Interviewer: The target is a Halomonas phage tail protein: MAFRIDRYESEKFTAGKWVGIEENSHLKVAYKGNHEYLDHLMAVEKKYQRKYGNVLTADQSLTLHCEAIALGLLKDWDNVGVNGETTAYTPELGTLALKQNPMLMEFVLAQANNLGRFDRDTPDSKSAAAEQE

The starting nanobody, numbered sequentially, is: QVQLQESGGGLVQAGGSLRLTCALSERISSRYNTGWFRQPPGKEREFVASLYWRTGLTHYTDSVKGRFTISRDNAENTLYLQMNSLKTEDTAVYYCAAVRYGSFVLSSNYDYWGQGTQVTVSS

Co-folded model of the target and the binder:
Amino acid sequence: MAFRIDRYESEKFTAGKWVGIEENSHLKVAYKGNHEYLDHLMAVEKKYQRKYGNVLTADQSLTLHCEAIALGLLKDWDNVGVNGETTAYTPELGTLALKQNPMLMEFVLAQANNLGRFDRDTPDSKSAAAEQE
Amino acid sequence: QVQLQESGGGLVQAGGSLRLTCALSERISSRYNTGWFRQPPGKEREFVASLYWRTGLTHYTDSVKGRFTISRDNAENTLYLQMNSLKTEDTAVYYCAAVRYGSFVLSSNYDYWGQGTQVTVSS
Repeated sequence: MAFRIDRYESEKFTAGKWVGIEENSHLKVAYKGNHEYLDHLMAVEKKYQRKYGNVLTADQSLTLHCEAIALGLLKDWDNVGVNGETTAYTPELGTLALKQNPMLMEFVLAQANNLGRFDRDTPDSKSAAAEQE
Repeated sequence: QVQLQESGGGLVQAGGSLRLTCALSERISSRYNTGWFRQPPGKEREFVASLYWRTGLTHYTDSVKGRFTISRDNAENTLYLQMNSLKTEDTAVYYCAAVRYGSFVLSSNYDYWGQGTQVTVSS
């Protein structure tokens, strides 16, 4: 099989691709190795260092990690809600959701680390569902 | 691929000190997080401390705060764990670990692991 130089759509590494998490809910998750995520992680680390000094508490360290994910890896969601109402994605809501739901954080990280999801021939989960209709 | 090798373990009396060293086989870039984990006898591996290589930010599990210090020597490509005021509860195999792209306290988030070094604290 020939090596394919066009295998991946690199803009989706940063913008993300949709993945289903429950029956009708979807998350848009970027690739873990993308440059924008690394920039966000650095910026959040420096922000926390300036605010709290060089030694963080457990809560501060967790919040730092969730904030970096919510800025650079979890890019959007669909049919996700609070108190029975769906809500639009913001990094602030994403940070809180990741922090309060360890399974969500692990799921997002697993999807972000899966380079195969970003193969040009792998359909977007929302697009794949629409095509079945 | 990064290889990690711990040293400095041994037998020490309660109240004593040890310094663990983790030598890394290749240069750690500013994109790595590093840390120490330990596995007490009959227990699961647990988080001890982490260090963000670029910024020097650190985080410690509550039971070691004020007693343990994680640090690095960038020129020597080495991670350290200074353990003071050791207690019998600190007895464990200690592992150093590394991950690229930011991780936290979960062992499943770390990609590279050392072989471990035994620390035994006697009363």

Designer: Every structure and binding effect here is computed rather than measured.

Interviewer: The first candidate combines Tyr52His and Thr58Gln in CDR2 with Ser108Gly in CDR3. Tyr52 touches target Glu45 and Leu64, Thr58 pairs backbones with target Asn54 and Leu56, and Ser108 has no steady contact. What are these substitutions likely to do to binding?

Designer: Likely enhance it, so this becomes the template. His52 hydrogen-bonds to target Glu45, while Gln58 keeps the pairing and touches target Val55. A compact donor may suit the glutamate, though no substitution is isolated.

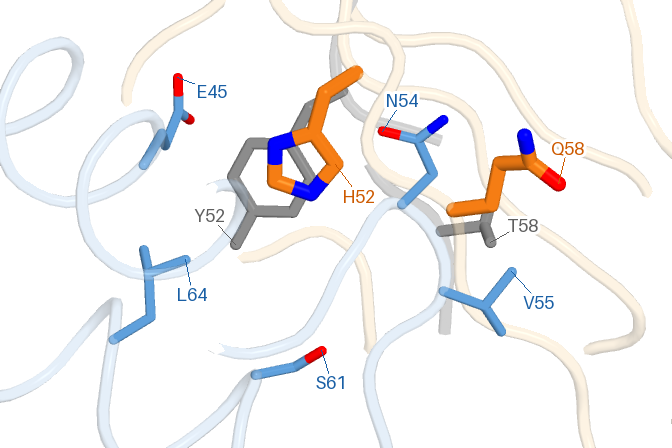
Thr58Gln and Tyr52His (old side chains gray, new orange), with target Glu45, Asn54 and Val55 in blue. The close-ups each come from a single predicted structure, whose polar contacts are dashed; a bond that most other predictions lack is treated as absent in the text.

Interviewer: In CDR3, Phe104 rests against target Leu62, His65 and Met105, while Val99 and Asn109 lack steady contacts. Could Val99Ile, Phe104Gly and Asn109Asp give a tighter hold?

Designer: No, a far looser predicted hold, with no reliable pose. Losing the ring probably uncovers a largely hydrophobic patch.

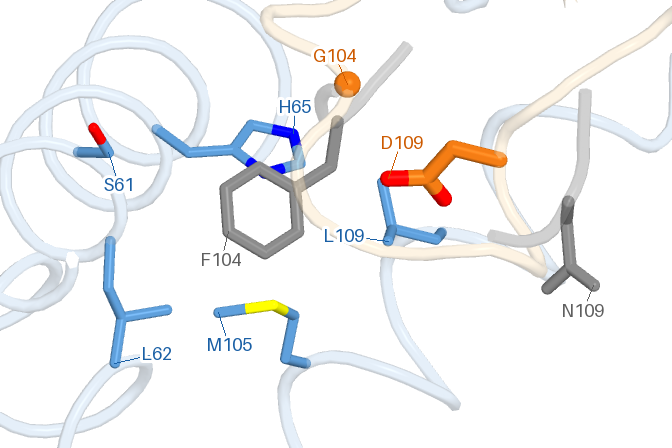
Phe104Gly and Asn109Asp, with target Leu62, His65 and Met105.

Interviewer: Characterise the outcome of Phe104Gly with Arg31Ser and Thr55Ser. CDR1's Arg31 has no steady partner, and CDR2's Thr55 has a backbone hydrogen bond to target Gln49.

Designer: Greatly impaired binding is predicted. Ser55 keeps that bond, but Gly104 only grazes target His65 and the binder shifts, again suggesting that the ring matters.

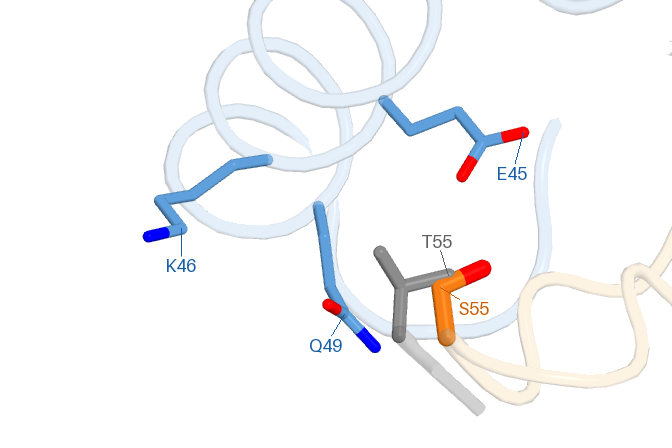
Thr55Ser, with target Glu45, Lys46 and Gln49.

Interviewer: Arg31Ser and Asn33Asp in CDR1, plus Trp53Ala in CDR2, replace residues without steady contacts. Is this candidate worse at binding than the template?

Designer: No, it is predicted to be better, and becomes the template. Thr55 gains a hydrogen bond to target Glu45. However, Asp33 brings a like charge near that glutamate, and Gly102 loses its bond to target His65, so the contacts don't readily explain the gain.

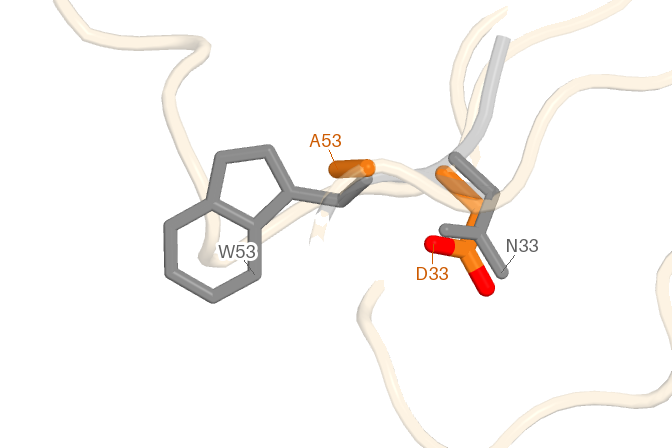
Asn33Asp and Trp53Ala, with no target residue close enough to draw.

Interviewer: What are His52Arg, Phe104Leu and Leu106Gly likely to do? His52 bonds to target Glu45, Phe104 covers its patch, and CDR3's Leu106 touches target Ala58 and Ser61.

Designer: Likely diminish binding sharply. Arg52 forms a salt bridge with Glu45, but Leu104 merely brushes target His65, Gly106 loses contact and the pose moves. The charge pair apparently cannot replace the lost packing.

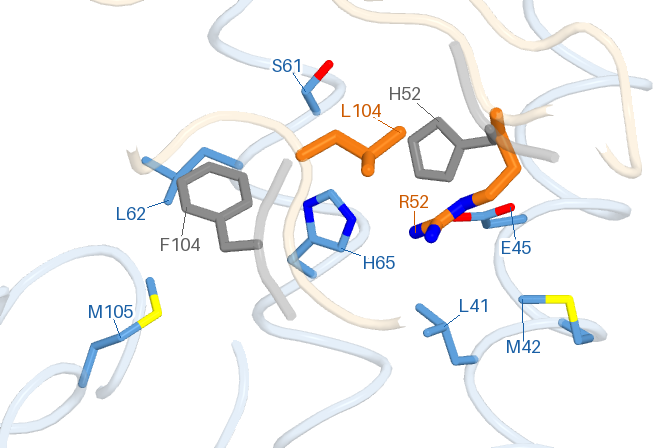
His52Arg and Phe104Leu, with target Glu45, Leu62 and His65.

Interviewer: CDR2's Leu57 nestles among target Glu45, Gln49, Asn54 and Leu56. CDR3's Gly102 and Ser103 hydrogen-bond to target Tyr37 and Lys32, respectively. Could Leu57Tyr, Gly102Pro and Ser103Ala tighten the hold?

Designer: No, a much looser hold is expected, with no convincing placement. Tyrosine may crowd the leucine's niche, and proline restricts the backbone and removes its amide hydrogen.

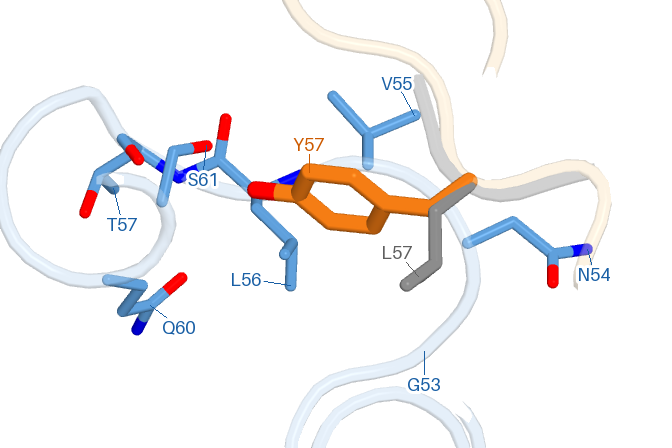
Leu57Tyr overlaid on the template's pose, with target Asn54 and Leu56.

Interviewer: Characterise His59Tyr, Ser103Ala and Leu106Met. CDR2's His59 bonds to target Leu56's backbone and touches Thr57 and Ala58 beside it. Ser103 meets target Lys32, and Leu106 meets target Ala58 and Ser61.

Designer: Impaired binding, as modelled. Tyr59 adds target Ser61 but loses the bond, Ala103 trades Lys32 for a backbone bond to target His65, and Met106 disengages. Binder Tyr101 also loses hydrogen bonds, which may contribute.

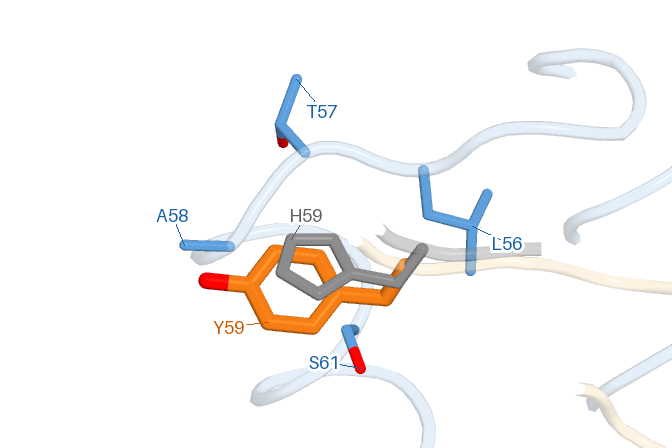
His59Tyr, with target Leu56, Thr57, Ala58 and Ser61.

Interviewer: Thr55 bonds to target Glu45 and Gln49, neighbouring Gly56 skims target Asn54, and Gly102 bonds to target Tyr37. Is a candidate with Thr55Trp, Gly56Ser and Gly102Met worse?

Designer: Yes, predicted binding is far worse, and the pose is uncertain. Larger side chains may crowd the interface or distort loops that rely on glycine's flexibility.

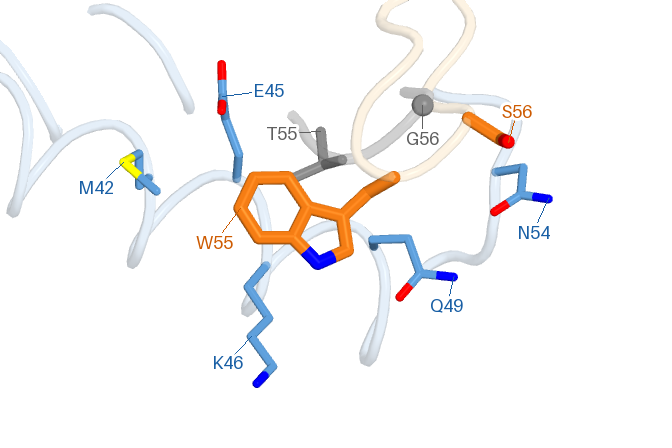
Thr55Trp and Gly56Ser, with target Glu45, Gln49 and Asn54.

Interviewer: What are Thr55His, Ser103Asn and Phe104Ala likely to do? The old residues meet the target at Glu45 and Gln49, at Lys32, and around Leu62, respectively.

Designer: Likely diminish binding. His55 bonds to target Met42's backbone, but Asn103 hardly reaches Lys32 and Ala104 loses the patch. Binder Val105 now touches target His65 and Ile69, perhaps cushioning the loss.

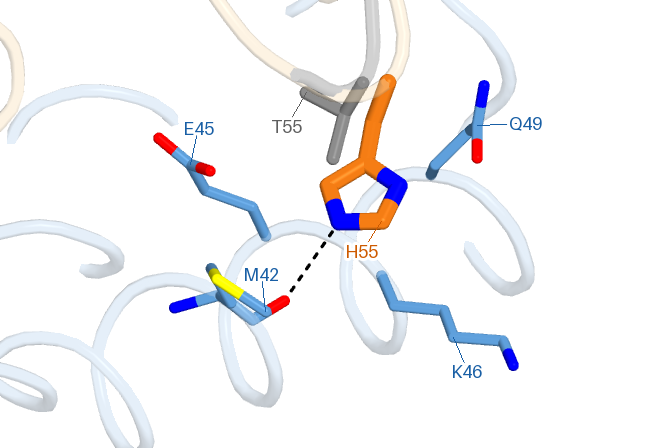
Thr55His, with target Met42, Glu45, Lys46 and Gln49.

Interviewer: Could Leu57Asp, Gly102Asp and Leu106Phe give a tighter hold? Leu57 fills its niche, Gly102 meets target Tyr37, and Leu106 meets target Ala58 and Ser61.

Designer: No, the computed hold is far looser, without a dependable pose. Asp57 would put a negative charge near target Glu45, probably a poor exchange for leucine's packing.

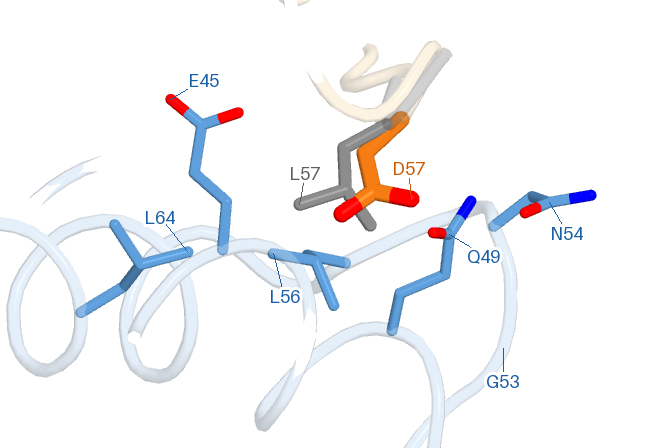
Leu57Asp overlaid on the template's pose, with target Glu45 and Gln49.

Interviewer: Characterise Thr55Tyr, Tyr101His and Gly102Leu. CDR3's Tyr101 lies against target Leu38 and Leu41, bonding to target Glu45 and Met42's backbone. Thr55 also bonds to Glu45, and Gly102 to target Tyr37.

Designer: Severely impaired binding is predicted. Tyr55 retains packing without hydrogen bonds, while His101 and Leu102 make only glancing contacts. CDR3 seemingly loses its close fit against this helix.

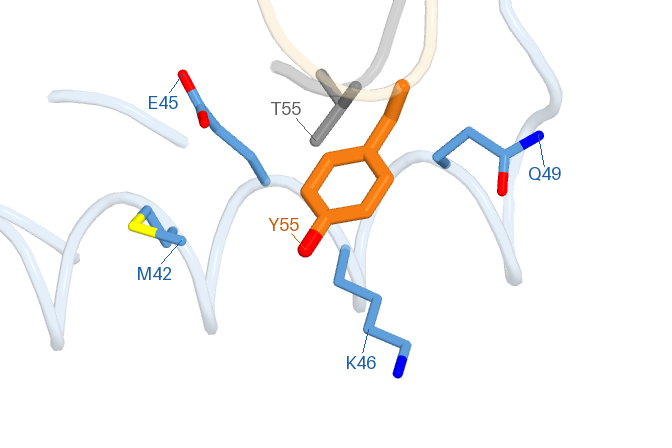
Thr55Tyr, with target Glu45, Lys46 and Gln49.

Interviewer: CDR2's Arg54 touches target Met42, while Leu57 and Phe104 occupy their niche and patch. Is a candidate with Arg54Asn, Leu57Asn and Phe104Ser worse than the template?

Designer: Yes, far worse by prediction, with no trustworthy pose. Small polar side chains probably cannot replace the hydrophobic ones.

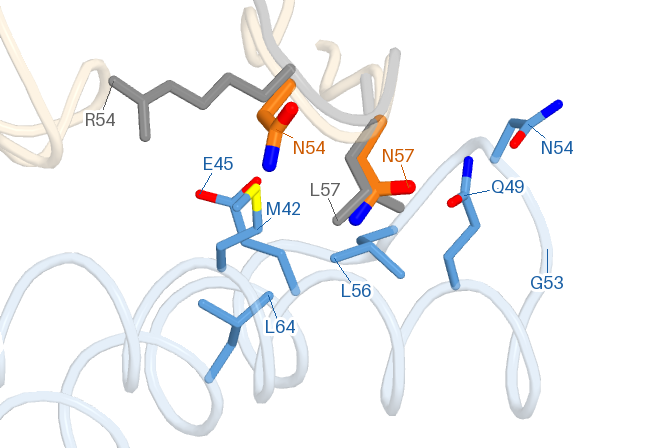
Leu57Asn and Arg54Asn overlaid on the template's pose, with target Met42, Glu45 and Leu56.

Interviewer: What are Leu57Lys, Gly102Leu and Leu106Gly likely to do? The old residues' target partners include Glu45, Tyr37 and Ala58, respectively.

Designer: Likely diminish binding greatly, and no clear pose emerges. Lysine could in principle pair with Glu45, but burying its charge, crowding position 102 and removing Leu106's side chain may cost more.

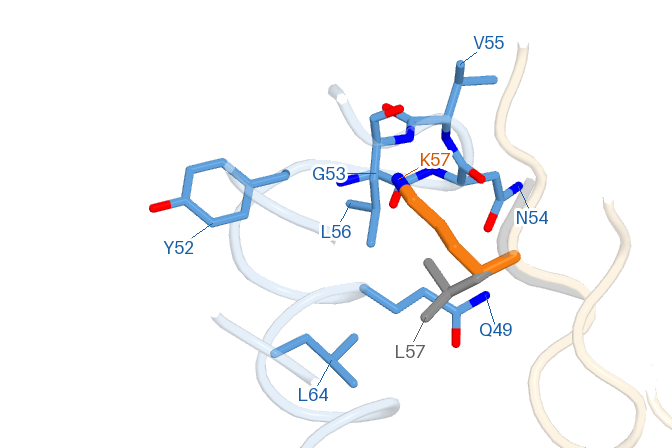
Leu57Lys overlaid on the template's pose, with target Gln49, Asn54 and Leu56.

Interviewer: Could Leu57Thr, Tyr101Val and Phe104Gln tighten the hold? The originals lean on target Leu56, Leu38 and Leu62, respectively, among others.

Designer: No, a far looser hold is expected, with the placement unresolved. Shortening the leucine and removing both rings probably sacrifices too much packing.

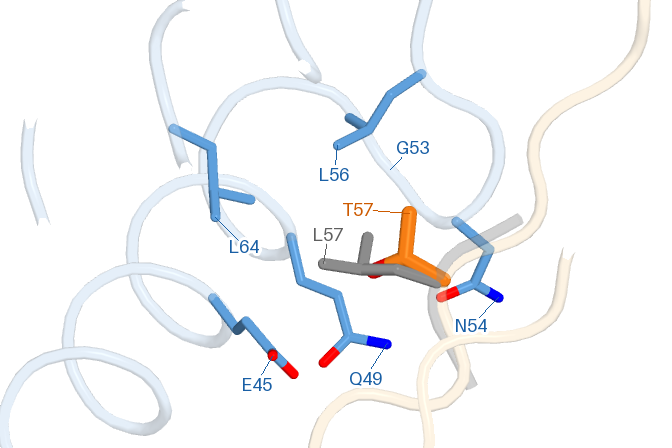
Leu57Thr overlaid on the template's pose, with target Glu45, Gln49 and Leu56.

Interviewer: Characterise Tyr101Thr, Gly102Ile and Phe104Arg. Tyr101 and Gly102 engage the helix carrying target Tyr37, and Phe104 covers the patch around target Leu62.

Designer: Heavily impaired predicted binding, with no settled pose. Threonine likely lacks tyrosine's reach, isoleucine may strain the loop, and arginine brings charge to a mostly nonpolar surface.

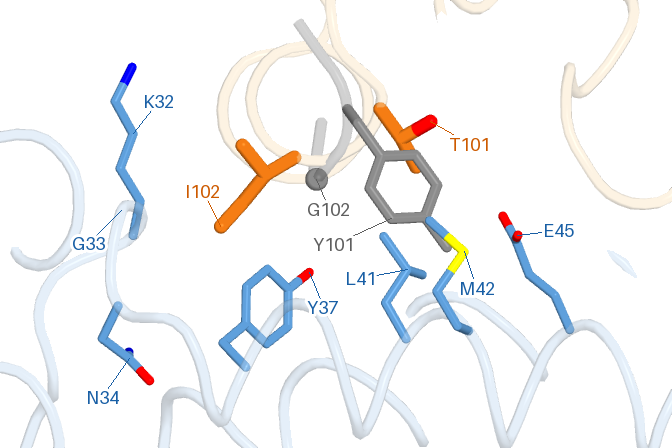
Tyr101Thr and Gly102Ile, with target Tyr37, Leu41, Met42 and Glu45.

Interviewer: Which design comes out best?

Designer: The fourth candidate, carrying Arg31Ser, Asn33Asp, Tyr52His, Trp53Ala, Thr58Gln and Ser108Gly. It is predicted to bind far better than the starting nanobody, with moderate confidence in its interface.

Its sequence is: QVQLQESGGGLVQAGGSLRLTCALSERISSSYDTGWFRQPPGKEREFVASLHARTGLQHYTDSVKGRFTISRDNAENTLYLQMNSLKTEDTAVYYCAAVRYGSFVLSGNYDYWGQGTQVTVSS

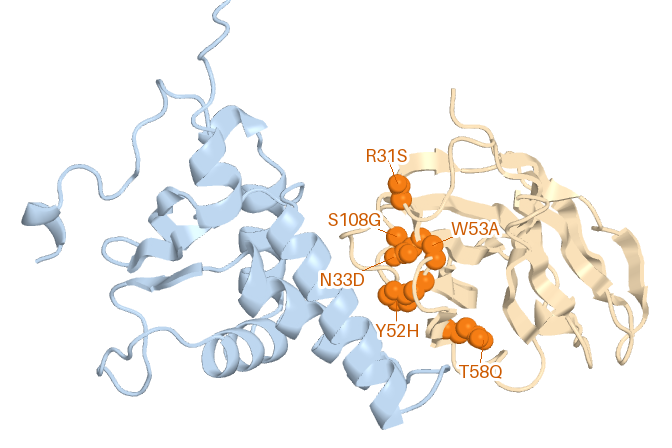
The final complex, with the target pale blue, the binder pale orange and substituted side chains as orange spheres.

Interviewer: What does this target want from a binder?

Designer: In CDR2, the predictions favor compact hydrogen-bond donors at 52 and 55 facing target Glu45, and leucine at 57. They also favor backbone pairing at 58 and histidine at 59 along the target's Asn54 to Thr57 loop. In CDR3, they favor tyrosine at 101 for packing and hydrogen bonds, glycine at 102, serine at 103 facing target Lys32, phenylalanine at 104 and leucine at 106.

They disfavor polar or bulkier replacements for Leu57, side chains at 102, and losing Tyr101 or Phe104. Because the substitutions come in groups, each preference remains an inference.